The starting design is an 89-residue helical minibinder that lays its first helix across the target, with its third helix adding support alongside. The target is a MinD-like ATPase from Micromonosporaceae, involved in chromosome partitioning or flagellar assembly, and the sequence here may be just one domain of it.

Target: MSRPTPPLAGPTPQRRTAPRARGIATLTPGSGSARITDERAFSTTAGSPSGPPRVVAFVAGNGGVGTTSTATAVALTLATLLPGQVALADTGTATASLAVRLGGSTGVDSMAVASRGNEPVVVAGVTVVDGAPWETPLSRPALARIVADLREEHHYTLLDVGNDASDVGHGALARADRIVVVTTPAPDAVAAAGRTLHRVRALDQDRVRNVVFALVDLPGGGWRHRWGRAQPQIPDVDRSTVIDVPWEPTLSAGVPVDLHRMHRRSRAALLRLAAVGCAD

Starting binder: MSYEAQVYNLYMNFLKDILLIMEDGVLSGDKEGSRKAVIKSTDDFIKELNKIYDENKDKLSEEQKKDYKELLESVKMTKEKVDKNHFNQ

Structure prediction before any mutation:
Amino acid sequence: MSRPTPPLAGPTPQRRTAPRARGIATLTPGSGSARITDERAFSTTAGSPSGPPRVVAFVAGNGGVGTTSTATAVALTLATLLPGQVALADTGTATASLAVRLGGSTGVDSMAVASRGNEPVVVAGVTVVDGAPWETPLSRPALARIVADLREEHHYTLLDVGNDASDVGHGALARADRIVVVTTPAPDAVAAAGRTLHRVRALDQDRVRNVVFALVDLPGGGWRHRWGRAQPQIPDVDRSTVIDVPWEPTLSAGVPVDLHRMHRRSRAALLRLAAVGCAD
Amino acid sequence: MSYEAQVYNLYMNFLKDILLIMEDGVLSGDKEGSRKAVIKSTDDFIKELNKIYDENKDKLSEEQKKDYKELLESVKMTKEKVDKNHFNQ
Repeated sequence: MSRPTPPLAGPTPQRRTAPRARGIATLTPGSGSARITDERAFSTTAGSPSGPPRVVAFVAGNGGVGTTSTATAVALTLATLLPGQVALADTGTATASLAVRLGGSTGVDSMAVASRGNEPVVVAGVTVVDGAPWETPLSRPALARIVADLREEHHYTLLDVGNDASDVGHGALARADRIVVVTTPAPDAVAAAGRTLHRVRALDQDRVRNVVFALVDLPGGGWRHRWGRAQPQIPDVDRSTVIDVPWEPTLSAGVPVDLHRMHRRSRAALLRLAAVGCAD
Repeated sequence: MSYEAQVYNLYMNFLKDILLIMEDGVLSGDKEGSRKAVIKSTDDFIKELNKIYDENKDKLSEEQKKDYKELLESVKMTKEKVDKNHFNQ
């Protein structure tokens, strides 16, 4: 599926057409109802930060919805735009290395950072902290110190929280400035996002209004896999806080994320997610 | 636009609508209003899905017809759970 960037043509009756590189109006950063439809505007928003450093939590209601893949891909996208200013941390117990997902060797885990003062590794322009060993789970105060230290040195600190509903997971959400809720395009997975929304409400009701959804099309849907590969870009919906990420092989579990091998529409979706979910 | 593109876009927009209905429901605390809005959005999706299917069915492969039936059944089962109010809480 190698196409030039088509206009975003939508079958949805209330839909405006897709963004085009040519002549599409640039969205104003910070407008709550403005659409971000221009890749250049997204790059400017995410690559020219003007506010304080941002902590962004990536969370889900279920496991297996692509939270790690999404956070990793967004970290790589941001690192392309703002080298040396992106951190990515697994806030939980390691199941797989984030450093490996970035394309490197196994990195330094959060307990090594918190207890022994080890330096996090840098992979592909991203400072990365792997999850704690299962026998020594990270405490909430240790997480707080790691996040604070990363925030001091990076404009973007991305937290891979996943579906962790423990005290540590709550601590990660409490420290985030922005929350990205990740789900797959299945009715049950979408319903599970409701549990995450309730967790956000428990922290601060106003933050529920500022959640960004990433609707990530992972393999295993059968007809969605076949149809998504053939589809043009999904047309704009007047819901700029729900970002579609189409099926992309490099987002599959067990495969290092590689922006260079992604379809252009997938990179555009991730850029949009980075701008809307992290920078705006 | 092809049949598959129409169905895919309709489905993805339906799921986005559900996410936003749930967000509004959590903000307002109106669980019954959210349940009714989900039911209505689901009914609207089914109506439009059936319209697209009927307009194209003479041209569809057996695989495409099977995909339609599976999608429709999945959505109807989800609607039944929401309608009974057993799985929203």

One end of the binder's first helix rests on the target's Trp227. Its middle covers a hydrophobic stretch including the target's Pro185, Val190 and Phe213, and its far end reaches Leu197 and Val208. All structures and binding effects here come from computational prediction, not measurement. Each swap below is a change to the binder, made on the current lead.

The first design is His86→Phe, in the third helix, where the histidine has no steady contact with the target. The swap is predicted to strengthen binding. The pose shifts, and Phe86 lies against the target's Gly194 and His198, with a backbone hydrogen bond to the latter. Glycine leaves an open patch on a helix, which a nonpolar side chain probably covers well. This becomes the current lead.

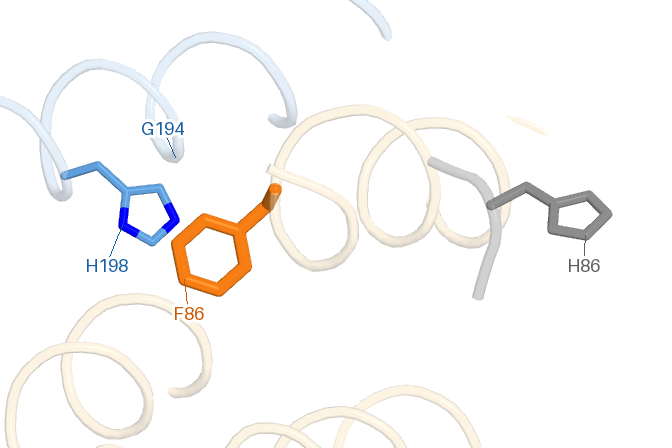
His86→Phe beside the target's Gly194 and His198, with the old binder laid onto the new pose, the old side chain gray, the new one orange and target residues blue. These views use one predicted model apiece and draw its polar contacts as dashes; the description keeps to bonds found in a majority of the models.

Next come Asp17→Ala and Val26→Ala, both in the first helix. Asp17 forms a salt bridge with the target's Arg239, while Val26 touches Leu197, Arg201 and Val208. The pair ranks far lower. In a shifted pose, Ala17 meets the target's Arg22 instead, and Ala26 keeps a backbone hydrogen bond to Arg201 but packs only against Leu197. Lost hydrophobic bulk is a plausible cause, though the two swaps are not separated here.

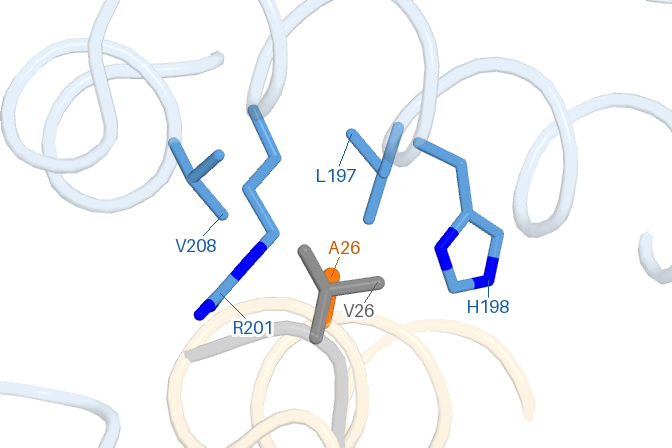
Val26→Ala with the target's Leu197, His198, Arg201 and Val208.

Leu19→Phe changes a residue midway along the first helix that sits against the target's Thr183 and Phe213. Predicted binding weakens sharply, and no reliable pose emerges. Both target residues lie on strands, which may form a floor too firm to make room for a ring.

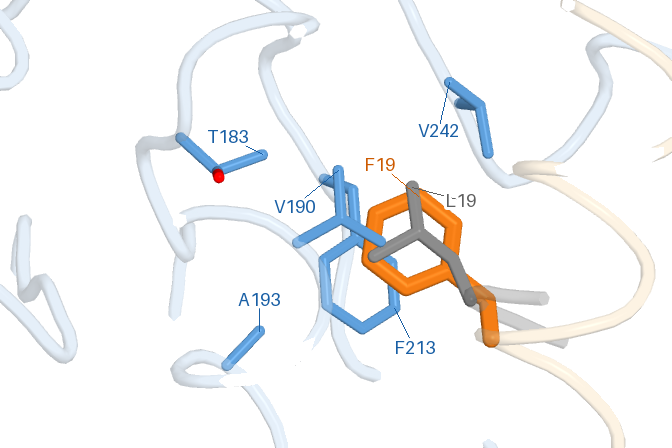
Leu19→Phe among the target's Thr183, Val190, Ala193, Phe213 and Val242.

In the third helix, Thr78→Gln replaces a residue resting on the target's Pro187. This is computed to be unfavorable. Gln78 still touches the proline, but the binder moves, and its Met77 loses Pro187 while its Asn13 and Leu20 lose Arg239. A long polar side chain may fit this close contact less well than a compact one.

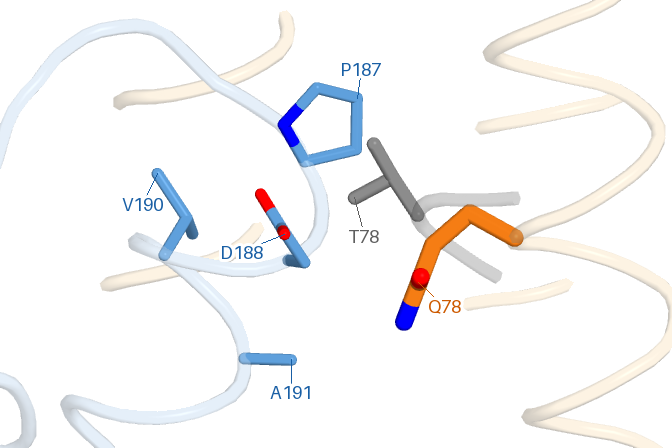
Thr78→Gln near the target's Pro187, Asp188, Val190 and Ala191.

Asp17→Asn removes the charge that pairs with the target's Arg239. The ranking hardly moves. Asn17 has no lasting target contact, so the salt bridge appears dispensable, which points toward Val26 as the likelier source of the earlier double-alanine loss.

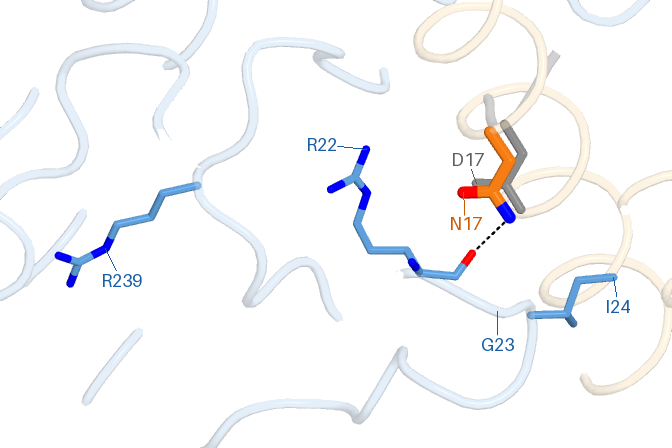
Asp17→Asn with the target's Arg22, Gly23, Ile24 and Arg239.

Tyr8→Trp enlarges a first-helix residue that hydrogen-bonds to the target's Asp217 and touches Trp227, Gly228 and Gln231. Predicted binding stays about the same. Trp8 gives up the hydrogen bond but lies against Pro185, Asp217, Arg224, Trp227 and Gly228, so broader packing may offset the loss.

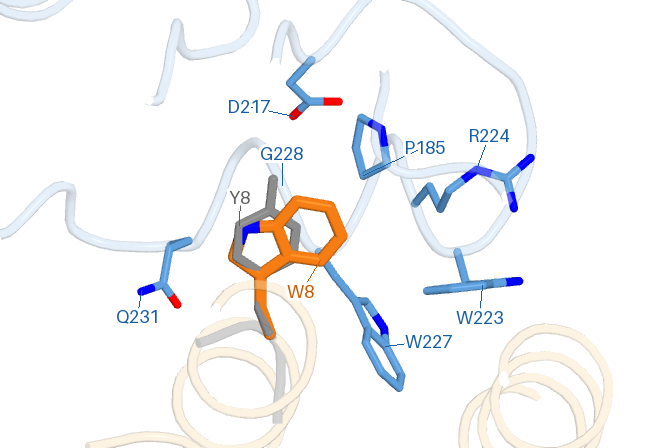
Tyr8→Trp amid target residues including Pro185, Asp217, Arg224 and Trp227.

Another design combines Tyr8→Ile with Leu19→Tyr, altering both the binder's link to Asp217 and its contact with Thr183 and Phe213. It is predicted to destabilize the complex severely, and the binder cannot be placed with confidence. Given the phenylalanine result, a ring at position 19 could be explanation enough, leaving the effect of Ile8 unknown.

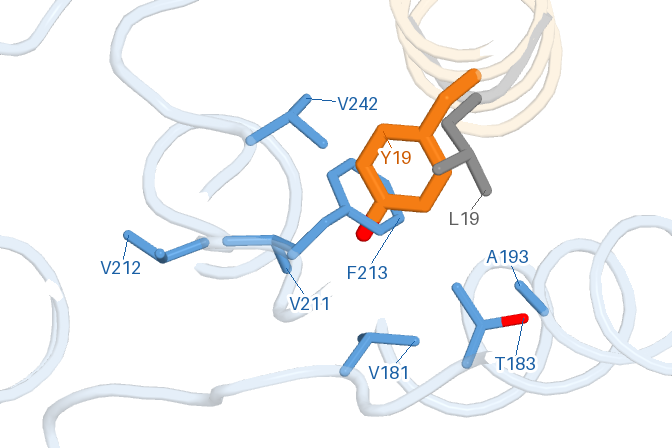
Leu19→Tyr laid onto the earlier pose, near target residues including Thr183, Ala193, Phe213 and Val242.

Phe86→Val shrinks the side chain covering the target's Gly194 and His198. The design ranks level with the current lead. Val86 touches Ala191 and Gly194 and retains the backbone hydrogen bond to His198, suggesting that this spot can be covered without an aromatic ring.

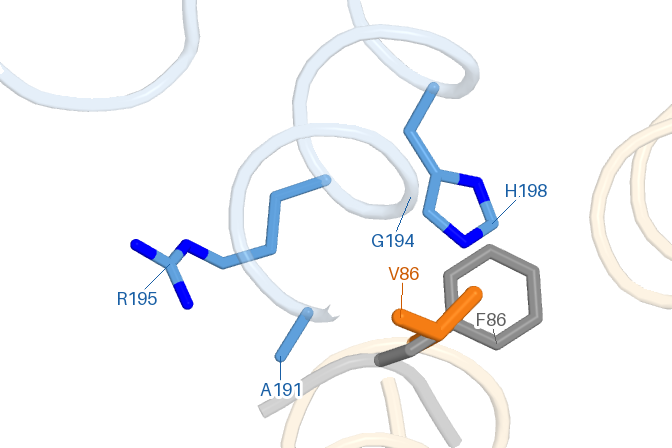
Phe86→Val beside the target's Ala191, Gly194, Arg195 and His198.

Ala5→Gly and Tyr11→Phe go in together in the first helix. Ala5 only grazes the target's Gln231, whereas Tyr11 leans on Trp223 and hydrogen-bonds to the backbone of Pro185. The combination is computed to be strongly unfavorable, with no dependable pose. Phenylalanine lacks the hydroxyl for that bond, and glycine tends to loosen helices, so either or both could be responsible.

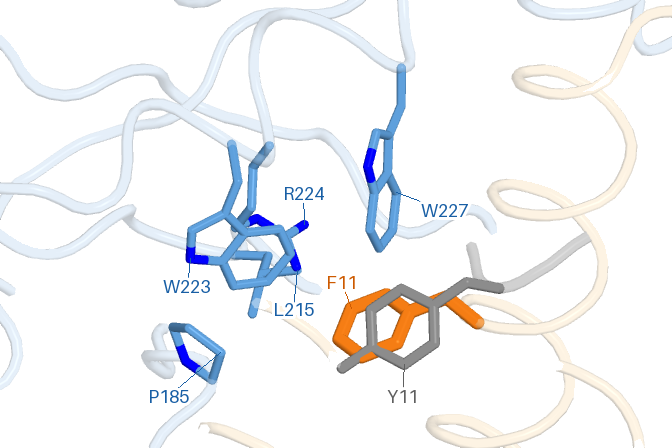
Tyr11→Phe with the target's Pro185, Leu215, Trp223, Arg224 and Trp227.

Glu23→Ile replaces an acidic first-helix residue lying against the target's Val208 and Phe213. There is no clear change in predicted binding. The pose shifts, and Ile23 contacts Leu197 and Phe213 but not Val208. A nonpolar residue should suit these surroundings, but the binder's Tyr8 and Asn13 lose some contacts, perhaps canceling any gain.

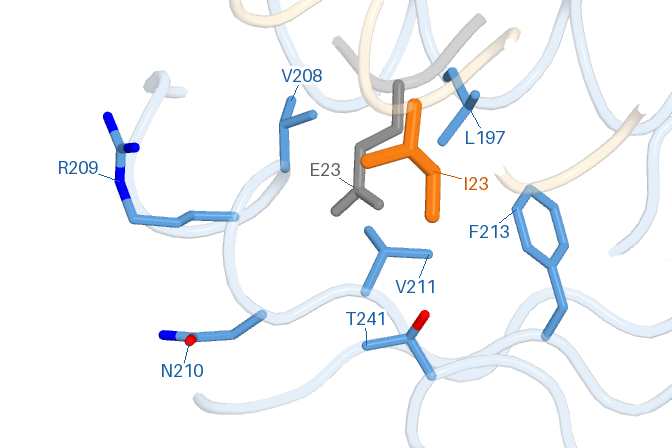
Glu23→Ile near target residues including Leu197, Val208 and Phe213.

Asp17→Arg with Leu19→Gln changes the partner of the target's Arg239 along with the residue seated on Thr183 and Phe213. This design ranks much lower and yields no trustworthy pose. Glutamine would put a polar amide in a largely hydrophobic site, and Arg17 might repel Arg239, but their shares cannot be told apart.

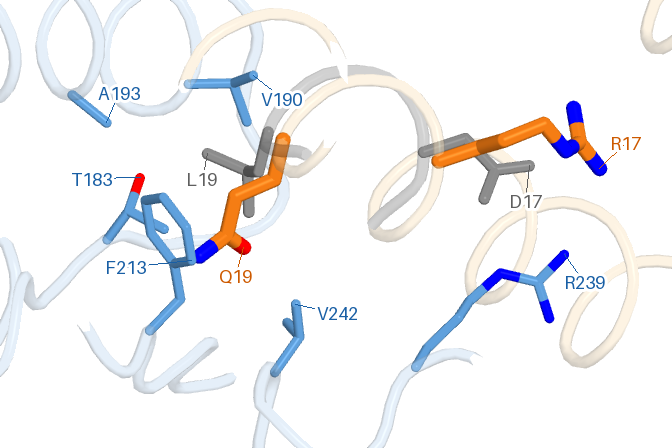
Leu19→Gln and Asp17→Arg laid onto the earlier pose, with target residues including Thr183, Phe213 and Arg239.

Then come Glu23→Leu and Thr78→Val, at the residues touching the target's Val208 and Phe213 and its Pro187, respectively. Together they are predicted to stabilize the complex. Leu23 reaches Leu197 while keeping both Val208 and Phe213, and Val78 stays on Pro187, with a methyl in place of threonine's hydroxyl. Both plausibly match a nonpolar surface better, although neither is tested alone. The current lead now carries these swaps plus Phe86.

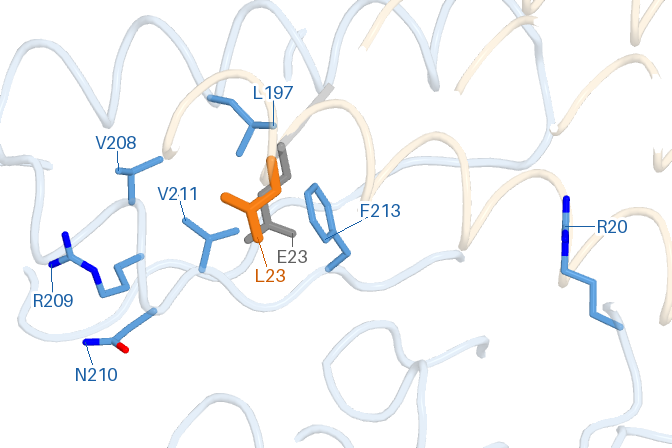
Glu23→Leu among target residues including Leu197, Val208 and Phe213.

Lys81→His and Gln89→Asn alter the binder's C-terminal end. Lys81 touches the target's Pro187 and forms a salt bridge with Asp188, while Gln89, in the closing loop, just brushes His198. The pair is computed to be roughly neutral. His81 keeps only the proline contact and Asn89 remains marginal, so this salt bridge seems to add little.

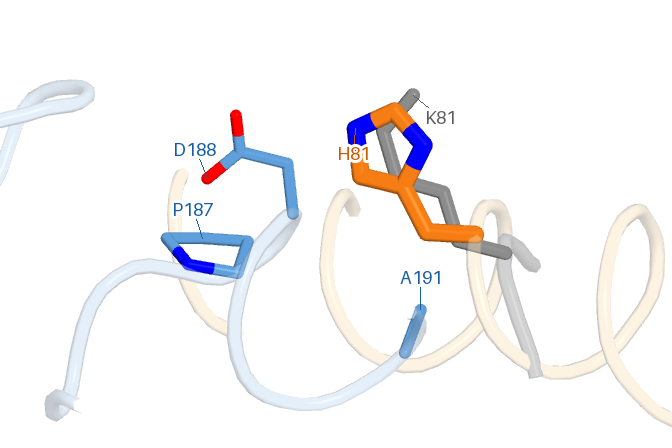
Lys81→His beside the target's Pro187, Asp188 and Ala191.

Glu70→Pro swaps out a third-helix residue that forms a salt bridge with the target's Arg226. The design ranks about the same. Pro70 makes no stable target contact, suggesting another optional charge pair. Proline usually strains a helix, and the contacts do not explain why it is tolerated.

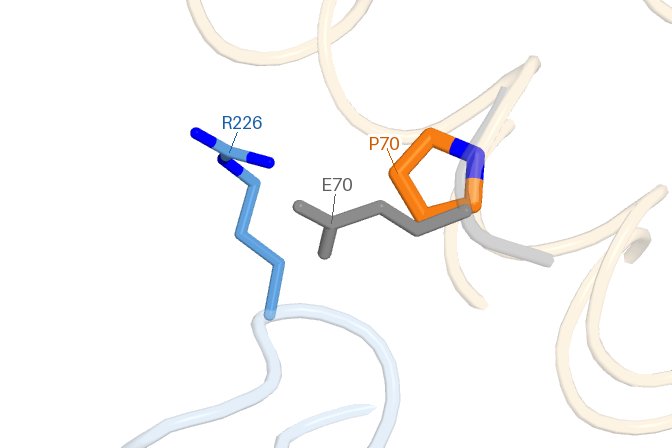
Glu70→Pro next to the target's Arg226.

Phe86→Trp puts a larger ring at the position facing the target's Gly194 and His198. Predicted binding is essentially unchanged. Trp86 covers the same residues without the backbone hydrogen bond, so extra size apparently brings no net benefit.

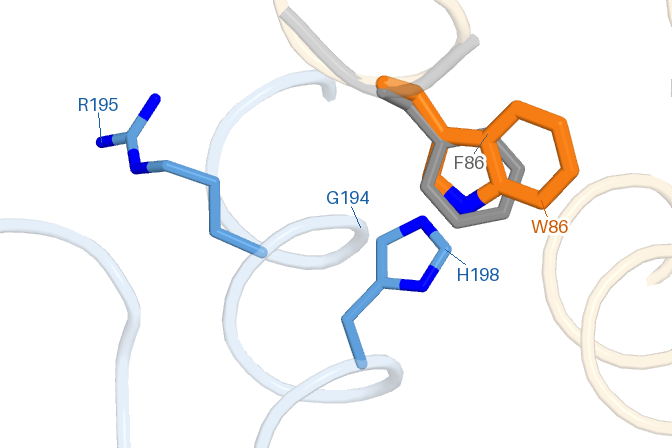
Phe86→Trp with the target's Gly194, Arg195 and His198.

The best design overall carries Glu23→Leu, Thr78→Val and His86→Phe. It ranks far higher than the start, and its interface is predicted with confidence.

Final binder: MSYEAQVYNLYMNFLKDILLIMLDGVLSGDKEGSRKAVIKSTDDFIKELNKIYDENKDKLSEEQKKDYKELLESVKMVKEKVDKNFFNQ

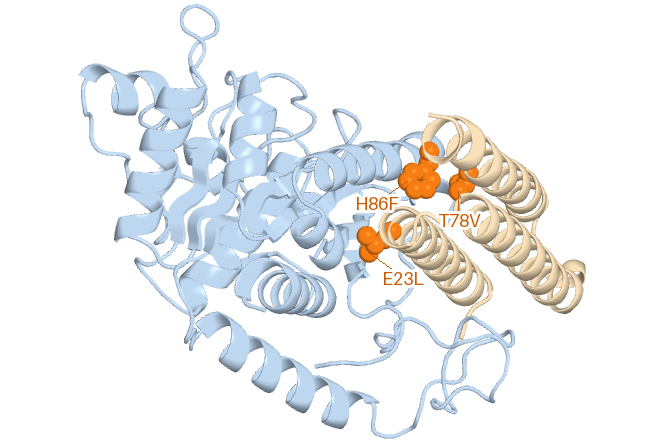
The final complex, with the target pale blue, the binder pale orange and the side chains that differ from the start as orange spheres.

For this target, the predictions favor a well-fitted hydrophobic face on the binder's first helix. Keep leucine at position 19 against the target's Thr183 and Phe213, since every design with a ring or a polar residue there ranks far lower. Leu23 and Val26 extend that face over the target's Leu197 and Val208. Keep Tyr11 for its hydrogen bond to the target's Pro185 backbone, and avoid trimming Val26 or putting glycine at position 5, though these cautions rest on paired swaps. Position 8 accepts either tyrosine or tryptophan.

On the third helix, the predictions favor a compact residue such as valine at position 78, over the target's Pro187, and disfavor glutamine. Position 86 wants nonpolar cover for the target's Gly194, with phenylalanine, valine and tryptophan faring alike. The salt bridges from the binder's Asp17, Glu70 and Lys81 each look expendable, so the predicted gains lie in nonpolar side chains shaped to fit the surface.